The target is a Sortilin N-terminal domain-containing protein from the Bacteroidota/Chlorobiota group.

Target sequence: MSRVVASKFKESRVYVTLNGYRNDHFNALVYVSDDYGTTWKQIAKDLPYESVNVIREDPTNENILYIGTDGGLYVSLNGGNSCMMWNKGLPYSIPVHDIAIQPRDNEIVLGTHGRSLYIAGLGEIQKAAK

Starting minibinder sequence: SEEINFMPLIVLLEFLVEAKKAGELTKVDQKMIKITLKNMLKKAEKYKKKYKPRIEKILKELEDNEEVKELVEKIRKILSN

The two are predicted to dock like this:
């Protein structure tokens, strides 16, 4: 599980997740830098108070982020300014521990609780971001 | 809070140390190490009490990196005062 993810679109961009042990409770904290870590912006501030396990960029659109949490999969279409739960074809609120992007097949692969894998196409999300 | 803004810098440096130990540092990674250590130098006095063990571990892993050797030593002086 990687707490740091380099952007595939911009050499200077990096995401950091902090799996929120602060003030005796878990917080979902996601930060992005666009300047090699010089300055940081908190994003995905509308995520519920749950652990963030993984963040990945869409393979073709830098504004689309996939965020795996203990409460499910979230998607942002706007670089993390706002997020919504992706529940299409997934059990409701299943923990997402890992995300792999398959660019060749335009698919997302989710590692979930109990070692289950779920696969979904990215086309509808990418179309919605247009 | 301002401490939340320091924590991403620490996490990024810890990640870059792991890449170095794996022999996987890229030119971009080396650039990030230098930039983040410069920022750590500016902030280390304020946060040294809470983060000293994590900072010391980072510096130990980076001390043989010739491009940042001076930055490492400057930060060590702050931690030892």
């Amino acid at each position: 599980m990687s707490r740091v993810v380099a952007s595939k679109f911009k050499e200077s961009r990096v995401y950091v997740t902090l799996n929120g042990y602060r003030n005796d409770h878990f917080n979902a904290l996601v930060y992005v830098s666009d300047d090699y870590g010089t300055t940081w912006k908190q994003i995905a501030k509308d995520l519920p108070y749950e652990s963030v396990n993984v963040i990945r960029e869409d393979p073709t659109n830098e504004n689309i982020l996939y965020i795996g949490t203990d409460g499910g999969l979230y998607v942002s279409l706007n670089g993390g300014n706002s997020c919504m739960m992706w529940n299409k074809g997934l059990p409701y609120s299943i923990p997402v521990h890992d995300i792999a992007i398959q660019p060749r097949d335009n698919e997302i692969v989710l590692g979930t609780h109990g070692r289950s894998l779920y696969i979904a196409g990215l086309g509808e999300i990418q179309k919605a971001a247009k | 809070s301002e401490e939340i803004n320091f924590m991403p810098l620490i996490v990024l440096l810890e990640f870059l140390v792991e890449a170095k130990k794996a022999g996987e540092l890229t030119k971009v990674d080396q650039k990030m190490i230098k930039i983040t250590l410069k920022n750590m130098l500016k902030k280390a006095e304020k946060y040294k009490k809470k983060y000293k063990p994590r900072i010391e571990k980072i510096l130990k892993e980076l001390e043989d990196n010739e491009e940042v050797k001076e930055l490492v030593e400057k930060i060590r002086k702050i931690l030892s005062n």

Every structure and outcome described here is a computed prediction, and none rests on a binding measurement.

The first round swaps two residues in the binder's first helix, P8Q and F15R, and predicted affinity falls sharply. In the starting design, Pro8 rests against the target's Tyr31 and Trp40, and Phe15 against its Val4. The variant cannot be placed reliably on the target. Polar and charged groups plausibly suit these greasy strands and rings poorly, although neither swap is tested alone. The starting design remains the template.

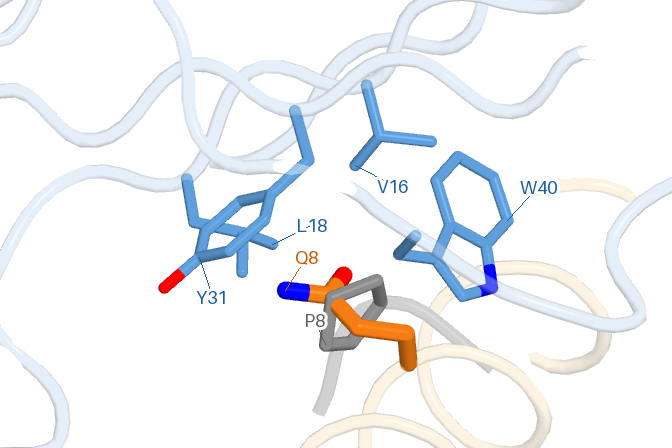
P8Q beside the target's Val16, Leu18, Tyr31 and Trp40, with the old side chain gray, the new one orange and target residues blue. Only one of the repeated predictions is pictured each time, with dashes for its possible hydrogen bonds; a bond that most other predictions lack is treated as absent in the text.

Round 2 makes V28I and K31Q in the second helix, and the variant ranks far lower. Ile28 keeps valine's contact with the target's Glu11 and also reaches Tyr36, while Gln31 lies against Tyr36 as lysine did. The binder shifts, however, and its Leu12 trades the target's Val14 for Val4. Removing a positive charge near Glu11 may contribute, but the contacts do not explain so large a loss.

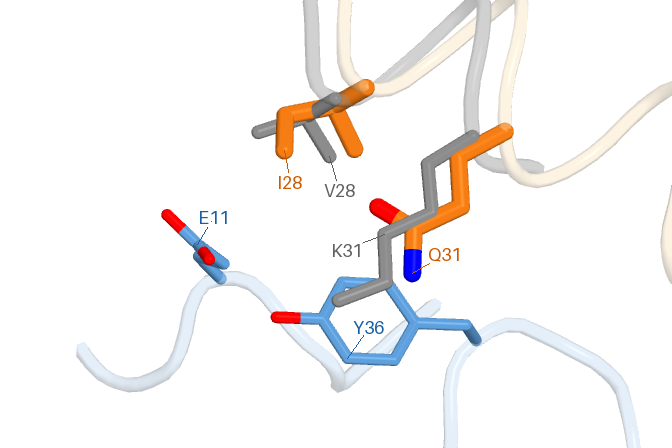
V28I and K31Q with the target's Glu11 and Tyr36.

Round 3 combines M7F, P8D, L12F and V28E, with a strongly negative predicted effect. Met7 had covered the target's Leu18, and Leu12 its Val14 and Trp40, but now no dependable binding arrangement emerges. Asp8 would bring a charge against aromatic rings, Glu28 would face the like charge of the target's Glu11, and the phenylalanines may crowd the surface. Any of these could be responsible.

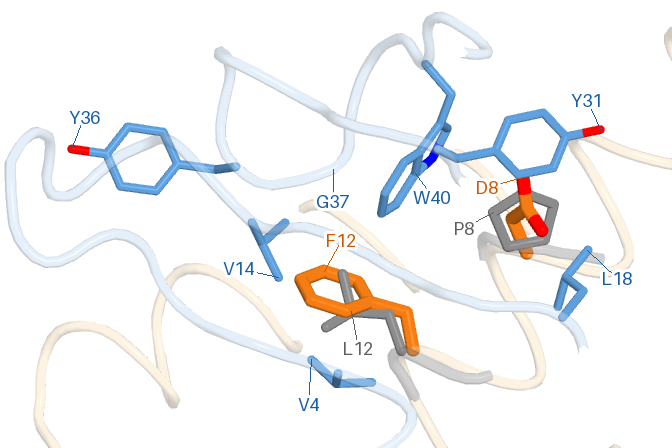
L12F and P8D, laid onto the earlier design's pose, near the target's Val14, Tyr31 and Trp40.

With P8L, F15G, V28T and N39A, the round 4 variant is far inferior by the score. Its position on the target is uncertain, so no new contacts can be read. Gly15 gives up the ring that covered the target's Val4, Thr28 puts a hydroxyl near Glu11, and Ala39 replaces an asparagine that only grazed Gly37 and Thr38. The loss belongs to the combination and says little about any single swap.

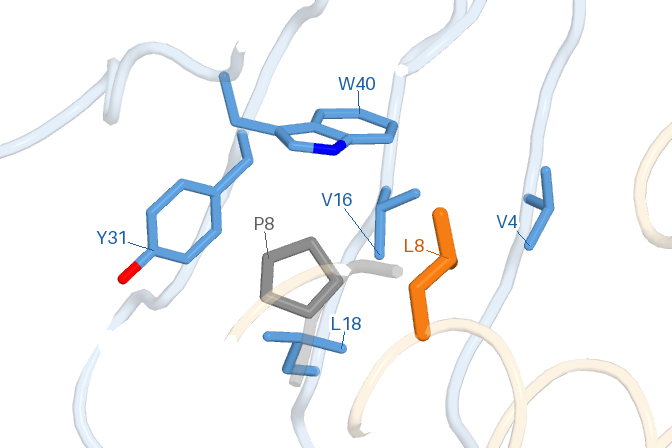
P8L among the target's Val16, Leu18, Tyr31 and Trp40.

Round 5 introduces N5Q and M32F, and predicted affinity rises. The binder's Asn5 scarcely reached the target's Trp40. Glutamine, longer by one methylene, lies against Thr39 and Trp40 and forms a hydrogen bond to the Trp40 backbone. In the second helix, Met32 touched only the target's Tyr36, whereas the broad ring of Phe32 also covers Ser12 and Val14. Both swaps extend the interface, so either may supply the gain. This variant becomes the template.

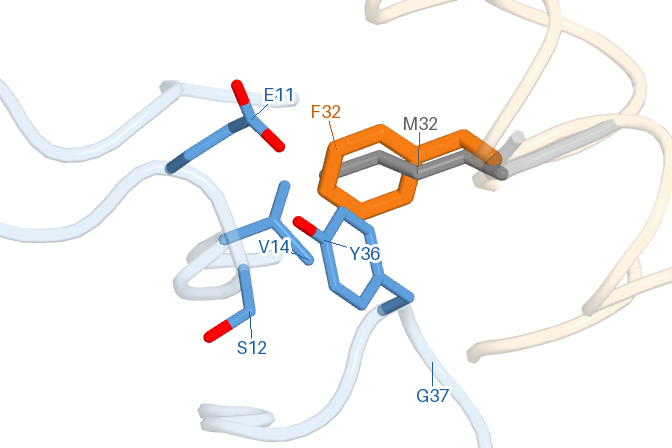
M32F with the target's Ser12, Val14 and Tyr36.

Round 6 applies I4E, M7E, P8L and F15G, and predicted affinity is essentially unchanged. Both glutamates form salt bridges with the target's Arg22 and touch Leu18, while Glu4 also meets Leu29 and hydrogen-bonds to Tyr31. Leu8 adds the target's Leu18 to proline's contacts with Val16, Tyr31 and Trp40. Against this, Gly15 hardly reaches the target's Val4, and the binder's Gln5 loses its hold on Trp40. Gains and losses appear to cancel, and the template is retained.

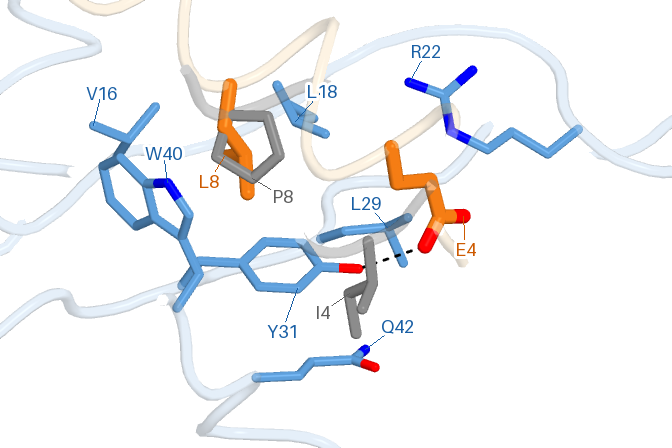
P8L and I4E with the target's Leu18, Arg22, Tyr31 and Trp40.

The swaps of round 7 are E3Q, Q5I, V28M and I35V, and the design ranks much lower. No trustworthy complex is predicted. The binder's Glu3 had no stable partner to lose, but isoleucine cannot reproduce the side-chain hydrogen bond from Gln5 to the backbone of the target's Trp40. That is one plausible cause, alongside the altered shapes that Met28 and Val35 present to the target's Glu11 and Tyr36.

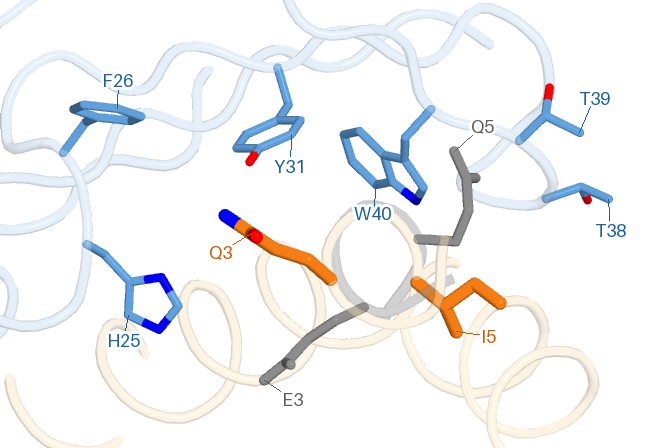
Q5I and E3Q near the target's Tyr31, Thr39 and Trp40.

Pairing I4M with F15S in round 8 makes predicted affinity fall steeply. The binder's Ile4 had leaned on the target's Tyr31 and its Phe15 on Val4, and the variant finds no convincing placement. A flexible methionine and a small serine may together loosen the first helix at both ends of its contact patch. Round 6 changed both positions without a net loss, so neither original residue is indispensable.

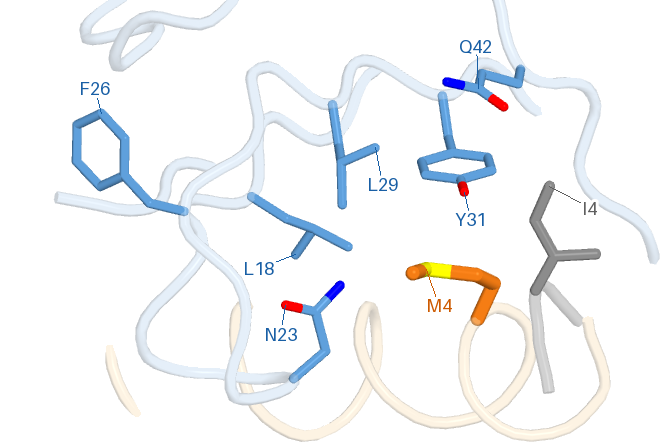
I4M near the target's Leu18, Leu29 and Tyr31.

In round 9, E3M, V11M, L12F and F32Q yield a design greatly inferior by the score, with an unresolved binding mode. Val11 and Leu12 had fitted against the target's Val14, Val16, Leu18 and Trp40, where larger side chains may lack room. Gln32 also removes the ring that spanned the target's Ser12, Val14 and Tyr36. L12F has now appeared in two heavy losses, though always with other swaps.

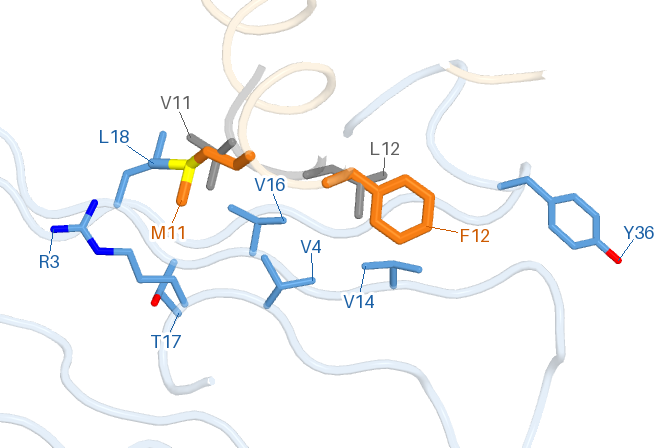
V11M and L12F over the target's Val4, Val14, Val16 and Leu18.

For E3H and K31R in round 10, the predicted effect is negative. Arg31 preserves both the salt bridge that the template's lysine makes with the target's Glu11 and the contact with Tyr36. His3 merely brushes the target's Asp24, where glutamate had no lasting contact. These nearly unchanged interactions leave the decline unexplained, and the template keeps Glu3 and Lys31.

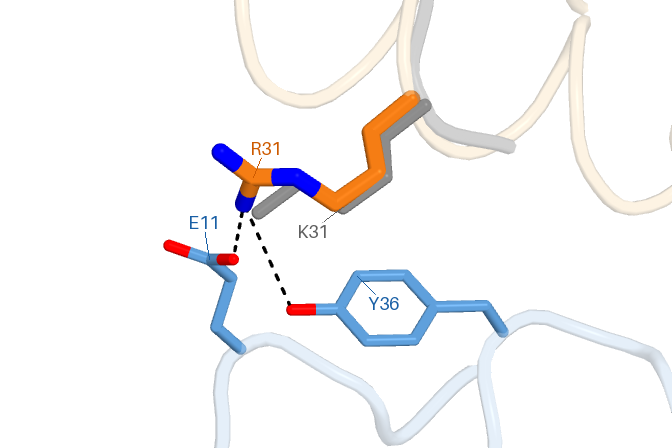
K31R with the target's Glu11 and Tyr36.

Round 11 brings together P8L, L9R, F15S and T36S, and the variant ranks higher. Leu8 again extends proline's footprint to the target's Leu18 while keeping Val16, Tyr31 and Trp40. Leu9 had only skimmed the target, but Arg9 hydrogen-bonds to the backbone of its Gly37 and Thr38, a natural role for a long hydrogen-bond donor beside a loop. Ser15 still contacts the target's Val4, and Ser36 remains marginal, much like the threonine it replaces. The binder's Val11 loses the target's Val16, and its Leu12 loses Val14.

Leu8 and Arg9 are the likeliest contributors, although neither is isolated. P8L and F15S each appeared in earlier losses, which shows how much a verdict depends on the accompanying swaps. All four are carried into the new template.

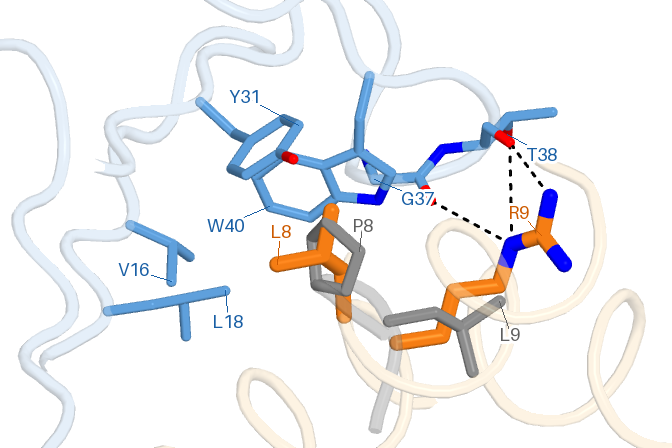
P8L and L9R with the target's Leu18, Tyr31, Gly37, Thr38 and Trp40.

Predicted affinity falls in round 12 with Q5P, L8M, V28I and N39R. Met8 and Ile28 keep their predecessors' partners, but Pro5 cannot hydrogen-bond to the target's Trp40 and is left almost out of contact. Arg39 touches the target's Thr38 without the hydrogen bond that Asn39 makes in this template, and the binder's Lys31 loses its salt bridge to Glu11. Added contacts from the binder's Val11 to Val16 and Ile35 to Thr38 apparently cannot repay these polar losses.

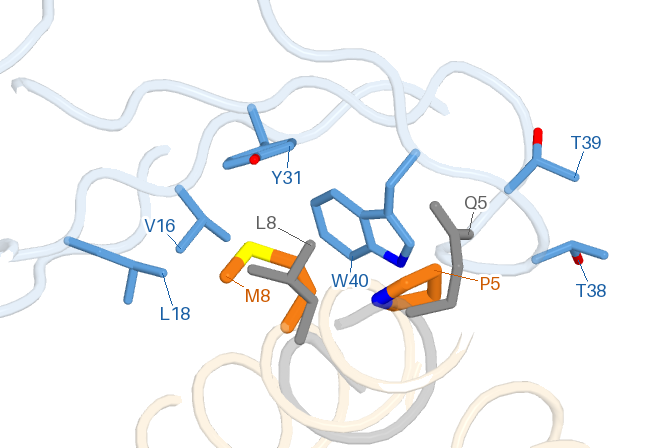
L8M and Q5P with the target's Val16, Leu18, Tyr31 and Trp40.

Round 13, comprising Q5D, L8I, I35M and N39H, is inferior by the score. Ile8 covers the same hydrophobic patch as leucine. Asp5 is shorter than glutamine, has no donor group and loses the bond to the target's Trp40, while His39 loses the bond to Thr38. Met35 leaves the target's Tyr36 for Thr38, and the binder's Leu12 picks up Val4. As in round 12, retained packing at position 8 does not seem to compensate for missing hydrogen bonds.

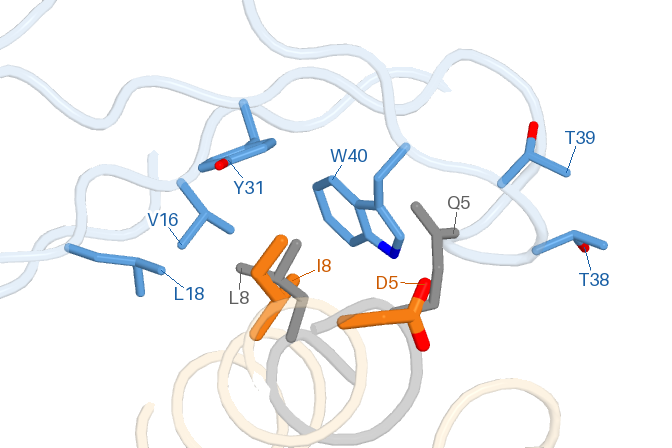
L8I and Q5D with the target's Val16, Leu18, Tyr31 and Trp40.

Round 14 shortens two side chains through K31A and I35V, and the predicted effect is negative. Both still touch the target's Tyr36, and Val35 also meets Thr38. Alanine, however, cannot form lysine's salt bridge to the target's Glu11, and on the other helix Gln5 loses its hydrogen bond to Trp40. The result suggests that Lys31 offers a useful charge as well as a surface for packing.

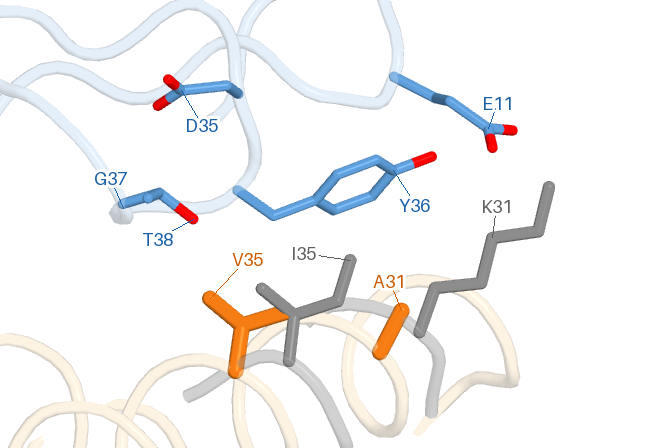
I35V and K31A with the target's Glu11, Tyr36 and Thr38.

When round 15 installs L8W, K31H, S36Y and N39Y, the design ranks far lower. The prediction settles on no credible placement. Tryptophan may be too large for the space leucine fills among the target's Val16, Leu18, Tyr31 and Trp40. The other swaps put rings where the binder had a salt bridge to Glu11, a small marginal serine and a hydrogen bond to Thr38, so crowding and lost polar contacts are both possible causes.

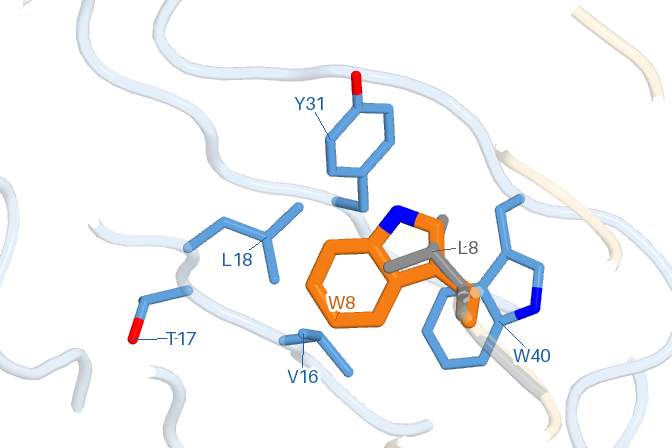
L8W, laid onto the earlier design's pose, among the target's Val16, Leu18, Tyr31 and Trp40.

Round 16 tests Q5F and F32V, and predicted affinity falls markedly. Phe5 lies against the target's Trp40 but cannot bond to its backbone, and Val32 retains Tyr36 while losing Ser12 and Val14. The binder's Lys31 also loses its salt bridge, and its Asn39 lets go of Thr38, despite extra packing by its Val11 and Val28. Undoing the interactions gained in round 5 appears to disturb other parts of the interface too.

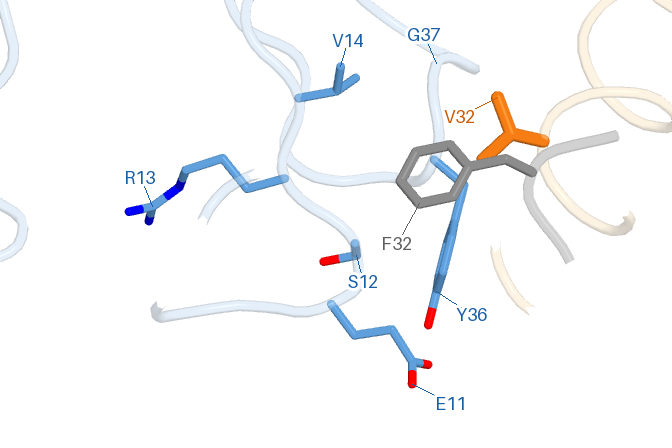
F32V with the target's Ser12, Val14 and Tyr36.

L8F and F32L, in round 17, have a strongly negative predicted effect. Phe8 keeps leucine's partners and, along with the binder's Met7, reaches the target's Phe26, but Leu32 holds only Val14. The binder moves, and its Ile4, Gln5 and Ser15 lose their packing against the target's Tyr31, Trp40 and Val4, respectively. More bulk at position 8 and less at 32 may tilt the helices, so a longer reach at one site need not improve the whole.

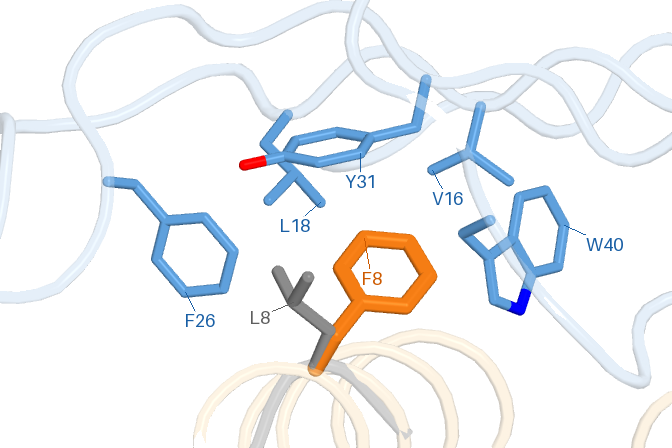
L8F, with the old binder laid onto the new pose, among the target's Leu18, Phe26, Tyr31 and Trp40.

The round 18 design carries R9K and F32S and ranks lower. Lys9 touches the target's Thr38 and bonds to its backbone, but misses Gly37, which arginine's forked head also engaged. Ser32 abandons the target's Ser12 and Val14 and scarcely meets Tyr36. The binder's Lys31 gains a hydrogen bond to Tyr36, while its Asn39 loses packing against Thr38. This loss is milder than those with Val32 or Leu32, so side-chain size alone cannot order the results.

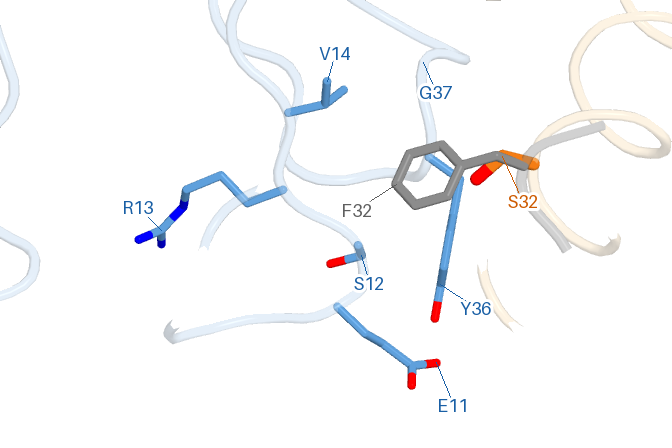
F32S with the target's Ser12, Val14 and Tyr36.

Round 19 makes R9L and N39T, and the outcome is far inferior by the score. Leu9 has no persistent contact with the target, and Thr39 only grazes its Thr38, so the hydrogen bonds from both positions to this loop disappear. The binder shifts, and its Gln5 and Leu12 leave the target's Trp40, although its Val11 gains Val16 and its Leu12 gains Val4. The loop bonds therefore seem to help hold both helices in register.

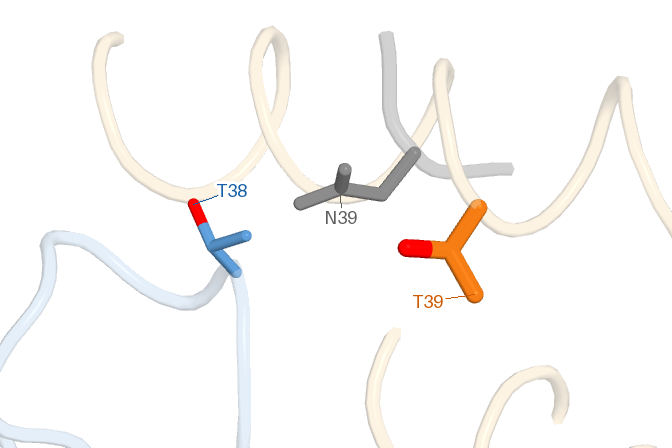
N39T, with the old binder laid onto the new pose, beside the target's Thr38.

The best design overall is the template from round 11, which carries N5Q, P8L, L9R, F15S, M32F and T36S. It ranks far higher than the starting design, and its interface is predicted with confidence.

Final sequence: SEEIQFMLRIVLLESLVEAKKAGELTKVDQKFIKISLKNMLKKAEKYKKKYKPRIEKILKELEDNEEVKELVEKIRKILSN

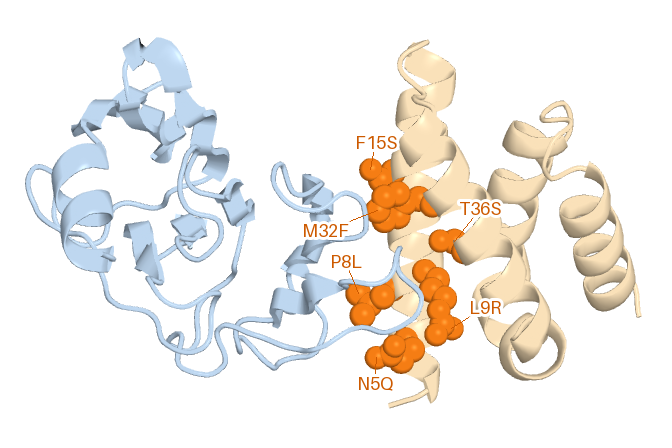
The whole final complex, with the target pale blue, the binder pale orange and the side chains that differ from the start as orange spheres.

Against this target, the predictions favor hydrophobic packing on the strands combined with polar anchors on the loops. Binder position 8 suits a medium aliphatic side chain such as leucine, set among the target's Val16, Leu18, Tyr31 and Trp40. The binder's Ile4, Met7 and Leu12 surround it, while position 15 can be as small as serine in this setting. Position 32 favors phenylalanine across the target's Ser12, Val14 and Tyr36, with the binder's Ile35 also on Tyr36. The preferred polar anchors are Gln5 for the backbone of the target's Trp40, Arg9 for the backbone of Gly37 and Thr38, Asn39 for Thr38, and Lys31 for Glu11, which the binder's Val28 also touches.

The predictions disfavor designs with polar or aromatic residues at position 8, phenylalanine at 12 or a smaller side chain at 32, and those that trade the polar anchors for extra packing. Because every round changes several residues, these preferences are best read as features of a combination that works together in the modelled complex.